Substitutions in a minibinder against a bacterial peptidase

The target was a peptidase from Bacteria candidate phyla, possibly a single domain of it.

Target sequence: MTKFVLHGGATRRFELEGNRGFFKEILTGLPQKVRVLLIYYARPETDFFELLQDDTNNFRSTSPDKDIELEIASEDQDTFRKQIENADVIYVRGGDTKKLLAKINQTPDFADLIKGKVYAGSSAGMYLLCKHYYSNDRKQFEQGLGILPIKGLAHWDQSKHDILDQLKNIGEDLPIYKLSEGQFIVLES

Starting binder: MEDEDFEGEDEFIELFLAFLRKRLGLDDEEVSKVRRIMRELFREVRANPDLYRNDEDLTPLVVRLVAEHGFDPRNGKRIVKAMKRAVKRFLRR

Computed backbone of the complex, before any changes:
């Protein structure tokens, strides 16, 4: 059973009350020692240390009684596979979804590797799993890996109802998850 | 006694060293050099806050300290770039 904790964006904004619940949900049910693999492929390398600082703080402050080890995903495919195998949590930050997809596609067994783990994904990290999603940056409908039979719309607000209606009609008739910034959902498969 | 370290300084340094080691492939000697550089940098900034009020004044300090400890030319430039960004963020938090 793989637990998916999917988030609508803006994990660093403290004024979004859902963000504390998001990190708590990721860690719920995990043992005292937790290994987190941080997938930053959607972001430029110049952001990585800032992201590491923020994620380290958020995970450790959420469960200060746990021993939480964090590791940034390697660009090397063999190392990346070993990192996934060793991790309890796979955490995927948002950014450029196409860049994220291109990199993950170099590991064609990714879907198998994450089985039994906690997968947490924000914005592009949710889109990675979807069959269909909407790219705000590219203003078009695109396809993720289809690991989950779902459609996704992150950064949701009421101005996006036309986009939601169009997403309903793309491809198969699948569940759609529209998630506001700070909002998250939990799915299992 | 002068127990004037910035709050969280040691934790920041060790997190940054772990990051750099993996990203740049630094060996133990290079990591030790960067640790000394960061401690020297923070000591200098604490002792001379008016000299380092602006971010652009940090660059000559970082460049000098990295040059004084000697690195492979490829790594020295990368260390300067990464350190400037990280230290600026820490000091301006």
């Amino acid at each position: 059973m793989t637990k998916f904790v999917l988030h609508g964006g803006a994990t660093r904004r403290f004024e979004l009350e859902g963000n504390r619940g998001f990190f708590k949900e990721i860690l719920t049910g995990l043992p005292q020692k937790v290994r987190v693999l941080l997938i930053y492929y959607a972001r430029p390398e110049t952001d990585f240390f800032e992201l590491l600082q923020d994620d380290t703080n958020n995970f450790r402050s959420t469960s200060p009684d746990k021993d939480i080890e964090l590791e940034i995903a390697s660009e090397d495919q063999d190392t990346f596979r070993k990192q996934i195998e060793n991790a309890d949590v796979i955490y995927v930050r948002g950014g450029d979804t196409k860049k994220l997809l291109a990199k993950i596609n170099q590991t064609p067994d990714f879907a198998d590797l994450i089985k039994g783990k906690v997968y947490a994904g924000s914005s592009a990290g949710m889109y990675l799993l979807c069959k269909h999603y909407y790219s705000n940056d590219r203003k078009q409908f695109e396809q993720g890996l289809g690991i989950l039979p779902i459609k996704g719309l992150a950064h949701w607000d009421q101005s996006k109802h036309d986009i939601l209606d169009q997403l309903k009609n793309i491809g198969e008739d699948l569940p759609i998850y529209k998630l506001s910034e700070g909002q998250f959902i939990v799915l299992e498969s | 006694m002068e127990d004037e370290d910035f709050e969280g300084e040691d934790e920041f340094i060790e997190l940054f060293l772990a990051f750099l080691r993996k990203r740049l492939g630094l060996d133990d000697e290079e990591v030790s050099k960067v640790r000394r550089i960061m401690r020297e940098l923070f000591r200098e900034v604490r002792a001379n806050p008016d000299l380092y009020r602006n971010d652009e004044d940090l660059t000559p300090l970082v460049v000098r300290l990295v040059a004084e400890h000697g690195f492979d030319p490829r790594n020295g430039k990368r260390i300067v770039k990464a350190m400037k960004r990280a230290v600026k963020r820490f000091l301006r938090r």

All structures and binding outcomes described here were computed, not measured.

Step 1. A86T, in helix 5 of the binder, reduced predicted binding relative to the starting design. Threonine added a hydroxyl and a branch to a small side chain, but neither design could be placed reliably on the target, so contacts offered no explanation. The starting design remained the template.

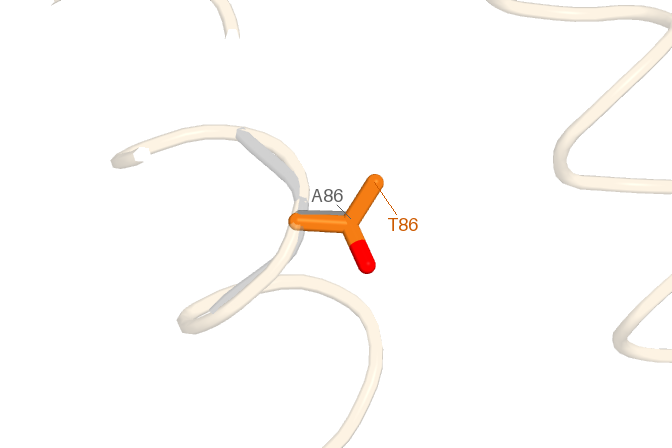
A86T, with the earlier binder overlaid on the new pose and no target residue near enough to show; close-ups use gray for the old side chain, orange for the new and blue for the target. In every panel, a dashed line is a polar contact in that particular model; a bond that most other predictions lack is treated as absent in the text.

Step 2. With F16N+R85F, the binder was predicted to bind worse. Helix 1 lost an aromatic ring, while helix 5 exchanged a positive charge for one. The binding position stayed uncertain, and the two effects could not be separated. Neither substitution was kept.

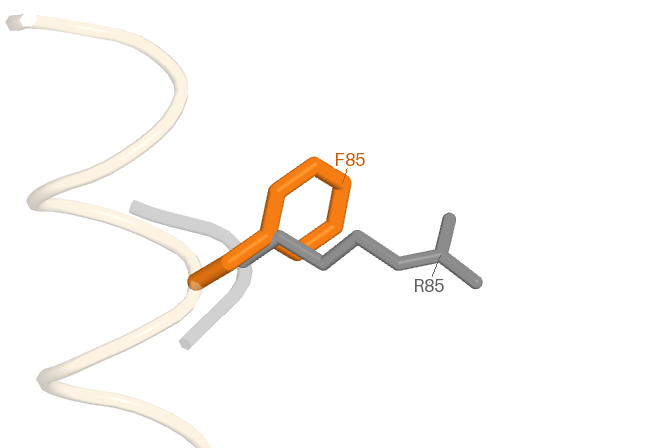
R85F, with the earlier binder overlaid on the new pose and no target residue within drawing distance.

Step 3. L24F, in helix 1, was predicted to boost binding greatly. The design with Leu24 had no dependable placement, whereas the new one docked with Phe24 just grazing target Glu45. So light a contact hardly explained the gain; the larger ring may have helped the binder's helices settle into a suitable arrangement. This variant became the template.

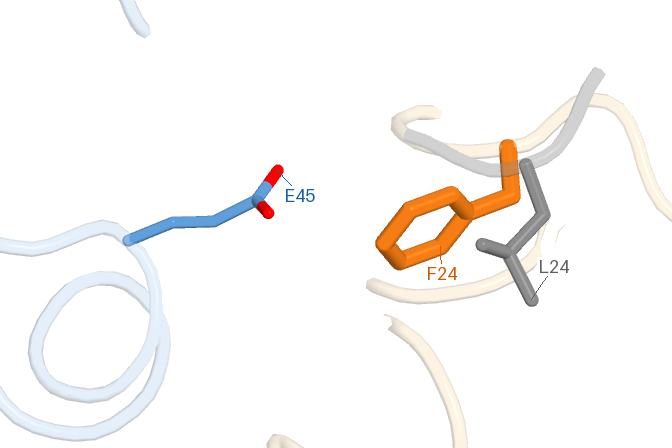
L24F beside target Glu45.

Step 4. R23H+F24Y ranked lower than the template. Binder Arg23 had lain against target Glu45 and Phe48 and formed salt bridges with Glu45 and Glu75. His23 still touched Glu45 and Phe48, but offered only a hydrogen bond to Glu45 in place of the bridges. Tyr24 also leaned on Glu45 and hydrogen-bonded to it, while binder Arg85 and Arg89 gained bridges to target Glu50 and Asp54, respectively. Losing a positive charge between acidic residues may have hurt, though either substitution could have been responsible. Both were dropped.

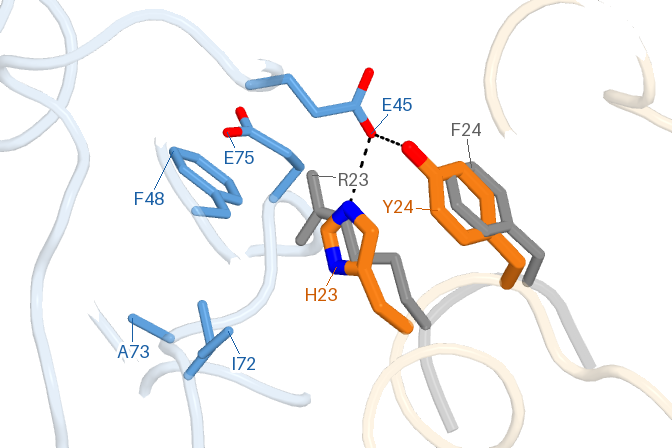
R23H+F24Y with target Glu45, Phe48, Ile72, Ala73 and Glu75.

Step 5. Predicted binding was sharply reduced by F12L in helix 1. Leu12 rested against target Phe49, as Phe12 had. Binder Phe19 even gained contact with target Leu52, and binder Arg85 formed a hydrogen bond to the Thr46 backbone and a salt bridge with Glu50. The contacts alone did not account for the drop, although a flat ring may fit Phe49 better than a branched aliphatic chain. Phe12 stayed.

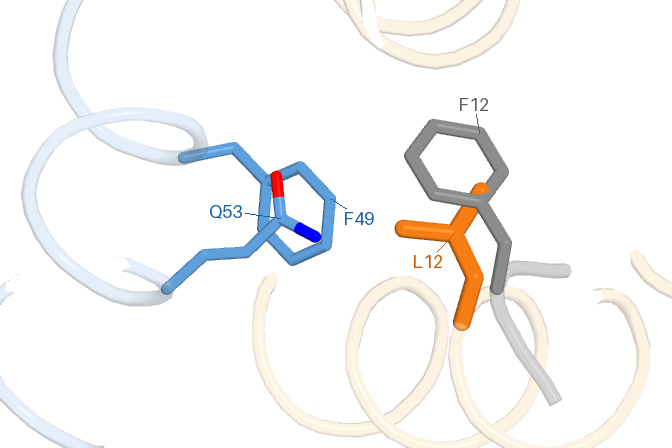
F12L with target Phe49 and Gln53.

Step 6. R78A, in helix 5, was predicted to diminish binding severely. Binder Arg78 had formed a salt bridge with target Glu45. Alanine had neither the charge nor the reach for it, and the variant lost its well-defined placement, suggesting that the bridge helped anchor the binder. The template was retained.

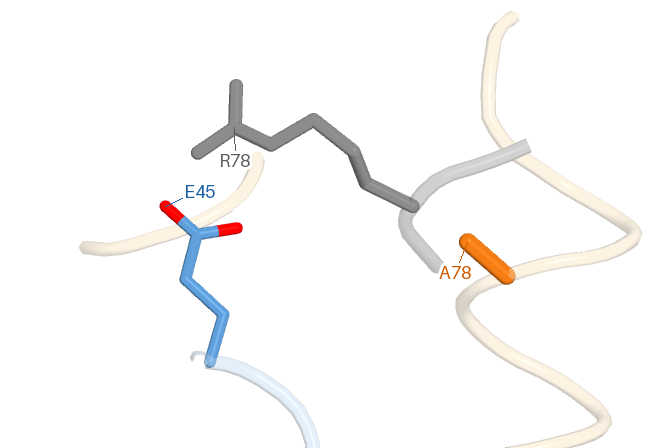
R78A near target Glu45.

Step 7. The F12R variant ranked lower. Where binder Phe12 had met target Phe49, Arg12 made no lasting contact with the target. A flexible, charged side chain was probably a poor replacement for a ring at this hydrophobic spot, and it was not adopted.

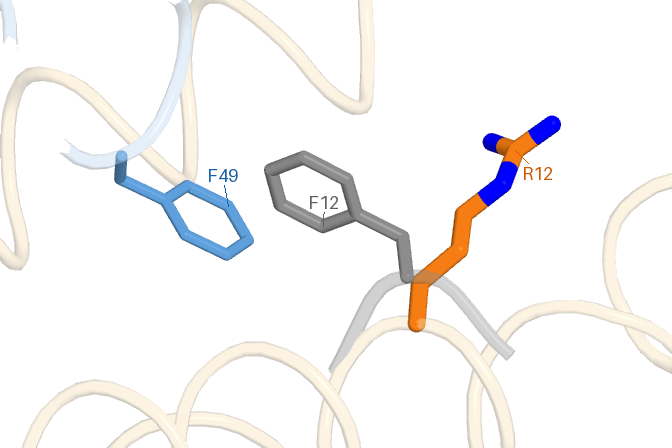
F12R near target Phe49.

Step 8. F24Y alone reduced predicted binding. Binder Tyr24 turned the glancing contact of Phe24 into closer packing and a hydrogen bond with target Glu45, and binder Arg85 gained a salt bridge to Glu50. The added contacts left the decline unexplained; partly burying the hydroxyl may have cost more than its bond returned. Phe24 was kept, and the result showed that the decline in step 4 need not have come from His23.

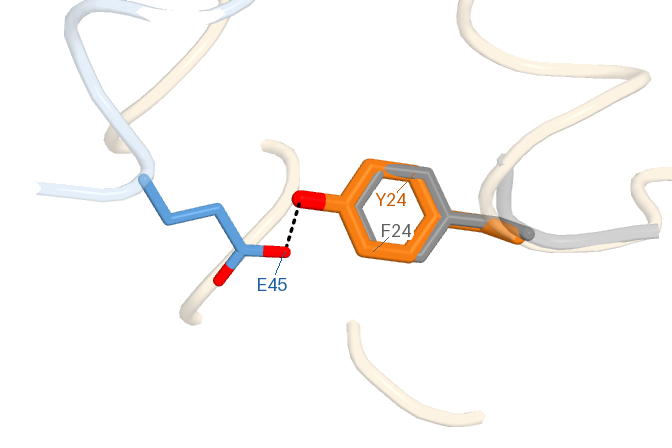
F24Y beside target Glu45.

Step 9. The binder carrying R78K was predicted to bind far worse. Lysine preserved the positive charge of Arg78, the salt-bridge partner of target Glu45, yet the complex could no longer be modelled with confidence. Charge alone seemed insufficient: arginine reaches farther, and its flat guanidinium group can engage both oxygens of a carboxylate. The template did not change.

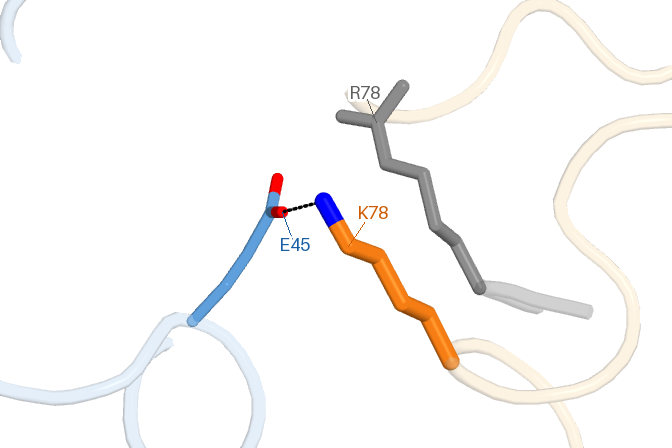
R78K near target Glu45.

Step 10. R78H ranked much lower than the template. Histidine is shorter than arginine and mostly neutral, making it an unlikely stand-in for the bridge to target Glu45, and the binder's placement again became uncertain. Arg78 was retained, with all its replacements pointing to a need for arginine's particular shape and charge.

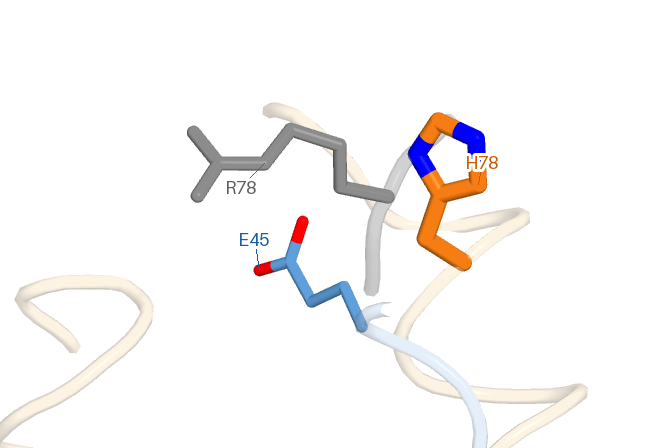
R78H near target Glu45.

Step 11. F12Y+R85M improved predicted binding. Binder Tyr12 kept a ring against target Phe49. In helix 5, Met85 preserved the contact that Arg85 had made with target Thr46 but gave up its salt bridge to Asp47. Elsewhere, binder Arg78 gained a bridge to target Glu75, and binder Lys81 came against Thr46. The bridge from position 85 thus appeared dispensable, though neither substitution could be credited individually. Both entered the template.

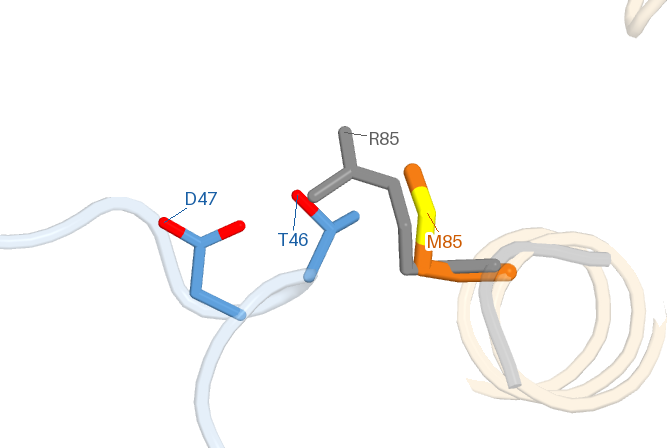
R85M with target Thr46 and Asp47.

Step 12. F16L+R89F was predicted to diminish binding drastically. Binder Phe16 had sat against target Phe49. Binder Arg89 had lain along target Glu50 and formed salt bridges with Asp47 and Glu50, despite the like charge of the target's Arg12 nearby. The variant had no reliable docked position. Removing a ring from Phe49, placing one among acidic residues, or both could have been the cause, and the pair was discarded.

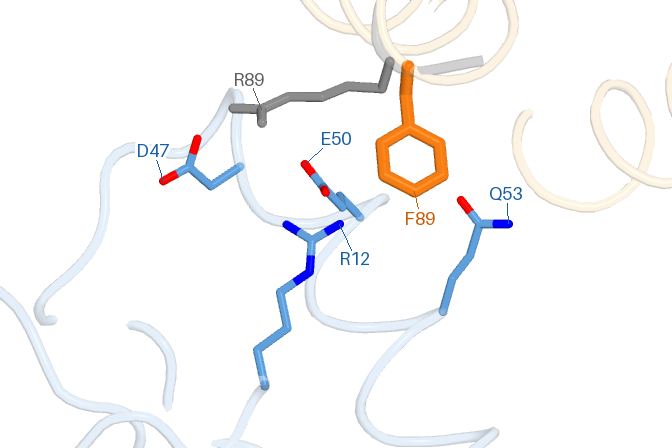
R89F, with the variant overlaid on the earlier design's pose, near target Arg12, Asp47, Glu50 and Gln53.

Step 13. With A82V in helix 5, the design was predicted to bind better. Binder Ala82 had made no consistent target contact, whereas Val82 nestled against target Glu45 and Thr46. Its extra methyl groups probably filled a gap beside the nonpolar parts of those residues. The gain came despite loss of the contacts from binder Arg78 to Glu75 and Lys81 to Thr46. Val82 was carried forward.

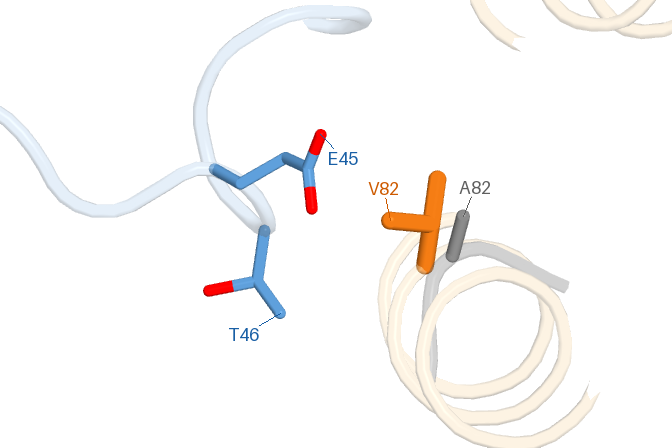
A82V with target Glu45 and Thr46.

Step 14. A18P caused a large fall in predicted binding. Binder Ala18 had no regular contact with the target, but with Pro18 the whole placement became unreliable. Proline lacks a backbone amide hydrogen and tends to kink helices, so it probably distorted helix 1 amid its target-facing residues. Ala18 remained.

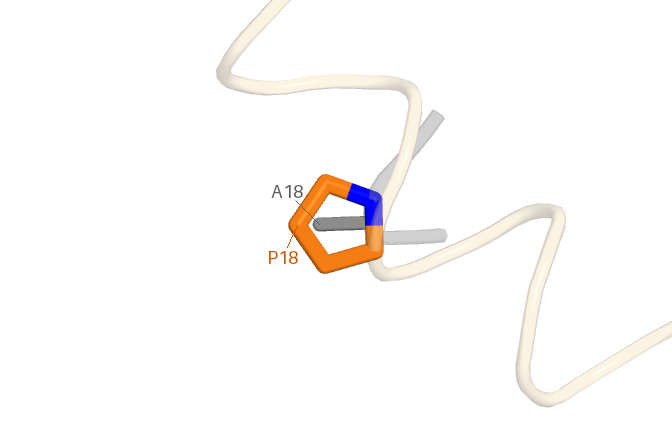
A18P, with the variant overlaid on the earlier design's pose and no target residue close enough to show.

Step 15. After R89V, predicted binding was essentially unchanged. Binder Arg89 had touched target Asp47 and Glu50 and formed salt bridges with both; Val89 kept only nonpolar contact with Glu50. Those bridges apparently added little net benefit. This cast more suspicion on F16L in step 12, although phenylalanine at 89 might behave differently from valine. The template kept Arg89.

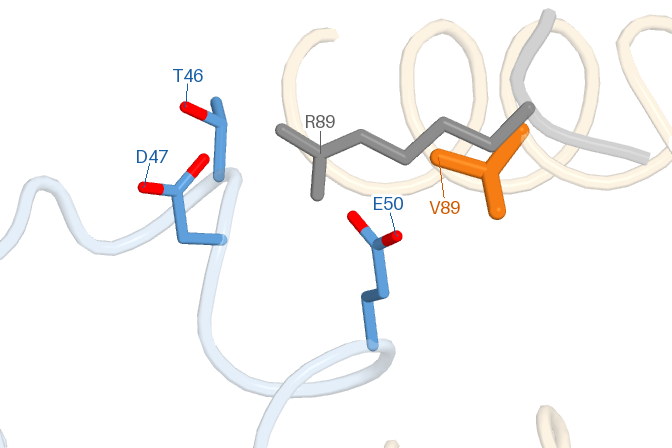
R89V with target Thr46, Asp47 and Glu50.

Step 16. D10E+M85H ranked about level with the template. Position 10, in binder helix 1, made no persistent target contact as either acid, and His85 took over the contact of Met85 with target Thr46. Binder Arg23 lost its salt bridge to target Glu75 with no evident net cost. The pair was not carried forward.

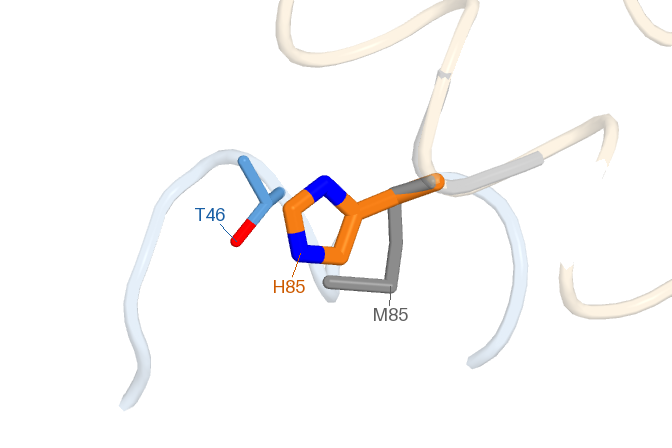
M85H beside target Thr46.

Step 17. M85H by itself left predicted binding about the same. Binder His85 rested on target Thr46 as Met85 had, binder Lys81 regained contact with Thr46, and the bridge from binder Arg23 to target Glu75 again disappeared. Either side chain seemed able to cover Thr46, and comparison with step 16 suggested that D10E had little effect. Met85 stayed.

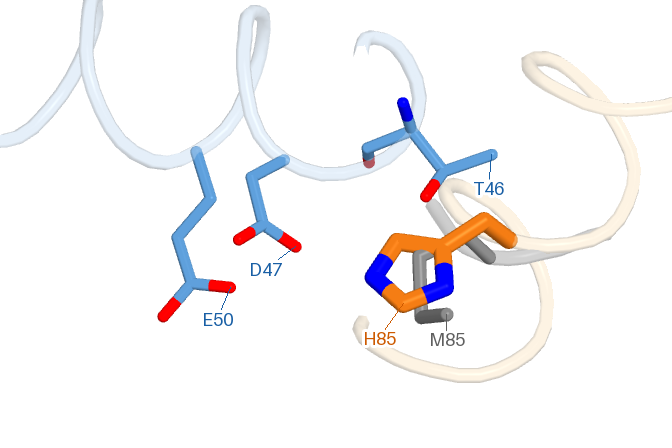
M85H with target Thr46, Asp47 and Glu50.

The best design was the template from step 13, carrying F12Y+L24F+A82V+R85M. It had a confidently modelled interface and was predicted to bind far better than the starting design.

Final binder: MEDEDFEGEDEYIELFLAFLRKRFGLDDEEVSKVRRIMRELFREVRANPDLYRNDEDLTPLVVRLVAEHGFDPRNGKRIVKVMKMAVKRFLRR

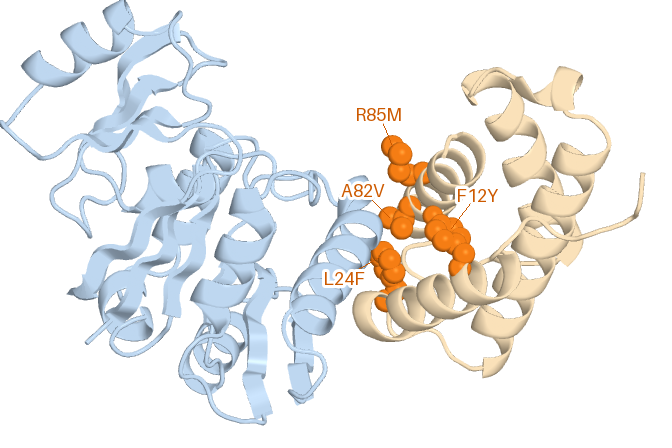
The final complex, with the target in pale blue, the binder in pale orange and side chains that differ from the start as orange spheres.

The predictions favored a binder that grips the target helix running from Glu45 to Gln53 with helices 1 and 5. Target Phe49 was the hydrophobic center, surrounded by binder Tyr12, Leu15, Phe16, Phe19 and Ala86. Leu15 also reached target Gln53, and Phe19 reached Phe48 and Ile72. An aromatic ring was preferred at position 12, and keeping Phe16 looked prudent, though it was never changed alone.

Around target Glu45, the predictions favored arginine specifically at binder position 78, phenylalanine over leucine or tyrosine at 24, and valine over alanine at 82, where it also met Thr46. Binder Arg23 contacted Phe48 and bridged to Glu45 and Glu75, though its own contribution was not isolated. Other positions were more forgiving: methionine or histidine served at 85 against target Thr46, and arginine or valine at 89 against Glu50.

The predictions argued against replacing Arg78, even with lysine, against leucine or arginine at 12, and against proline within helix 1. Extra hydrogen bonds and salt bridges did not by themselves signal better predicted binding.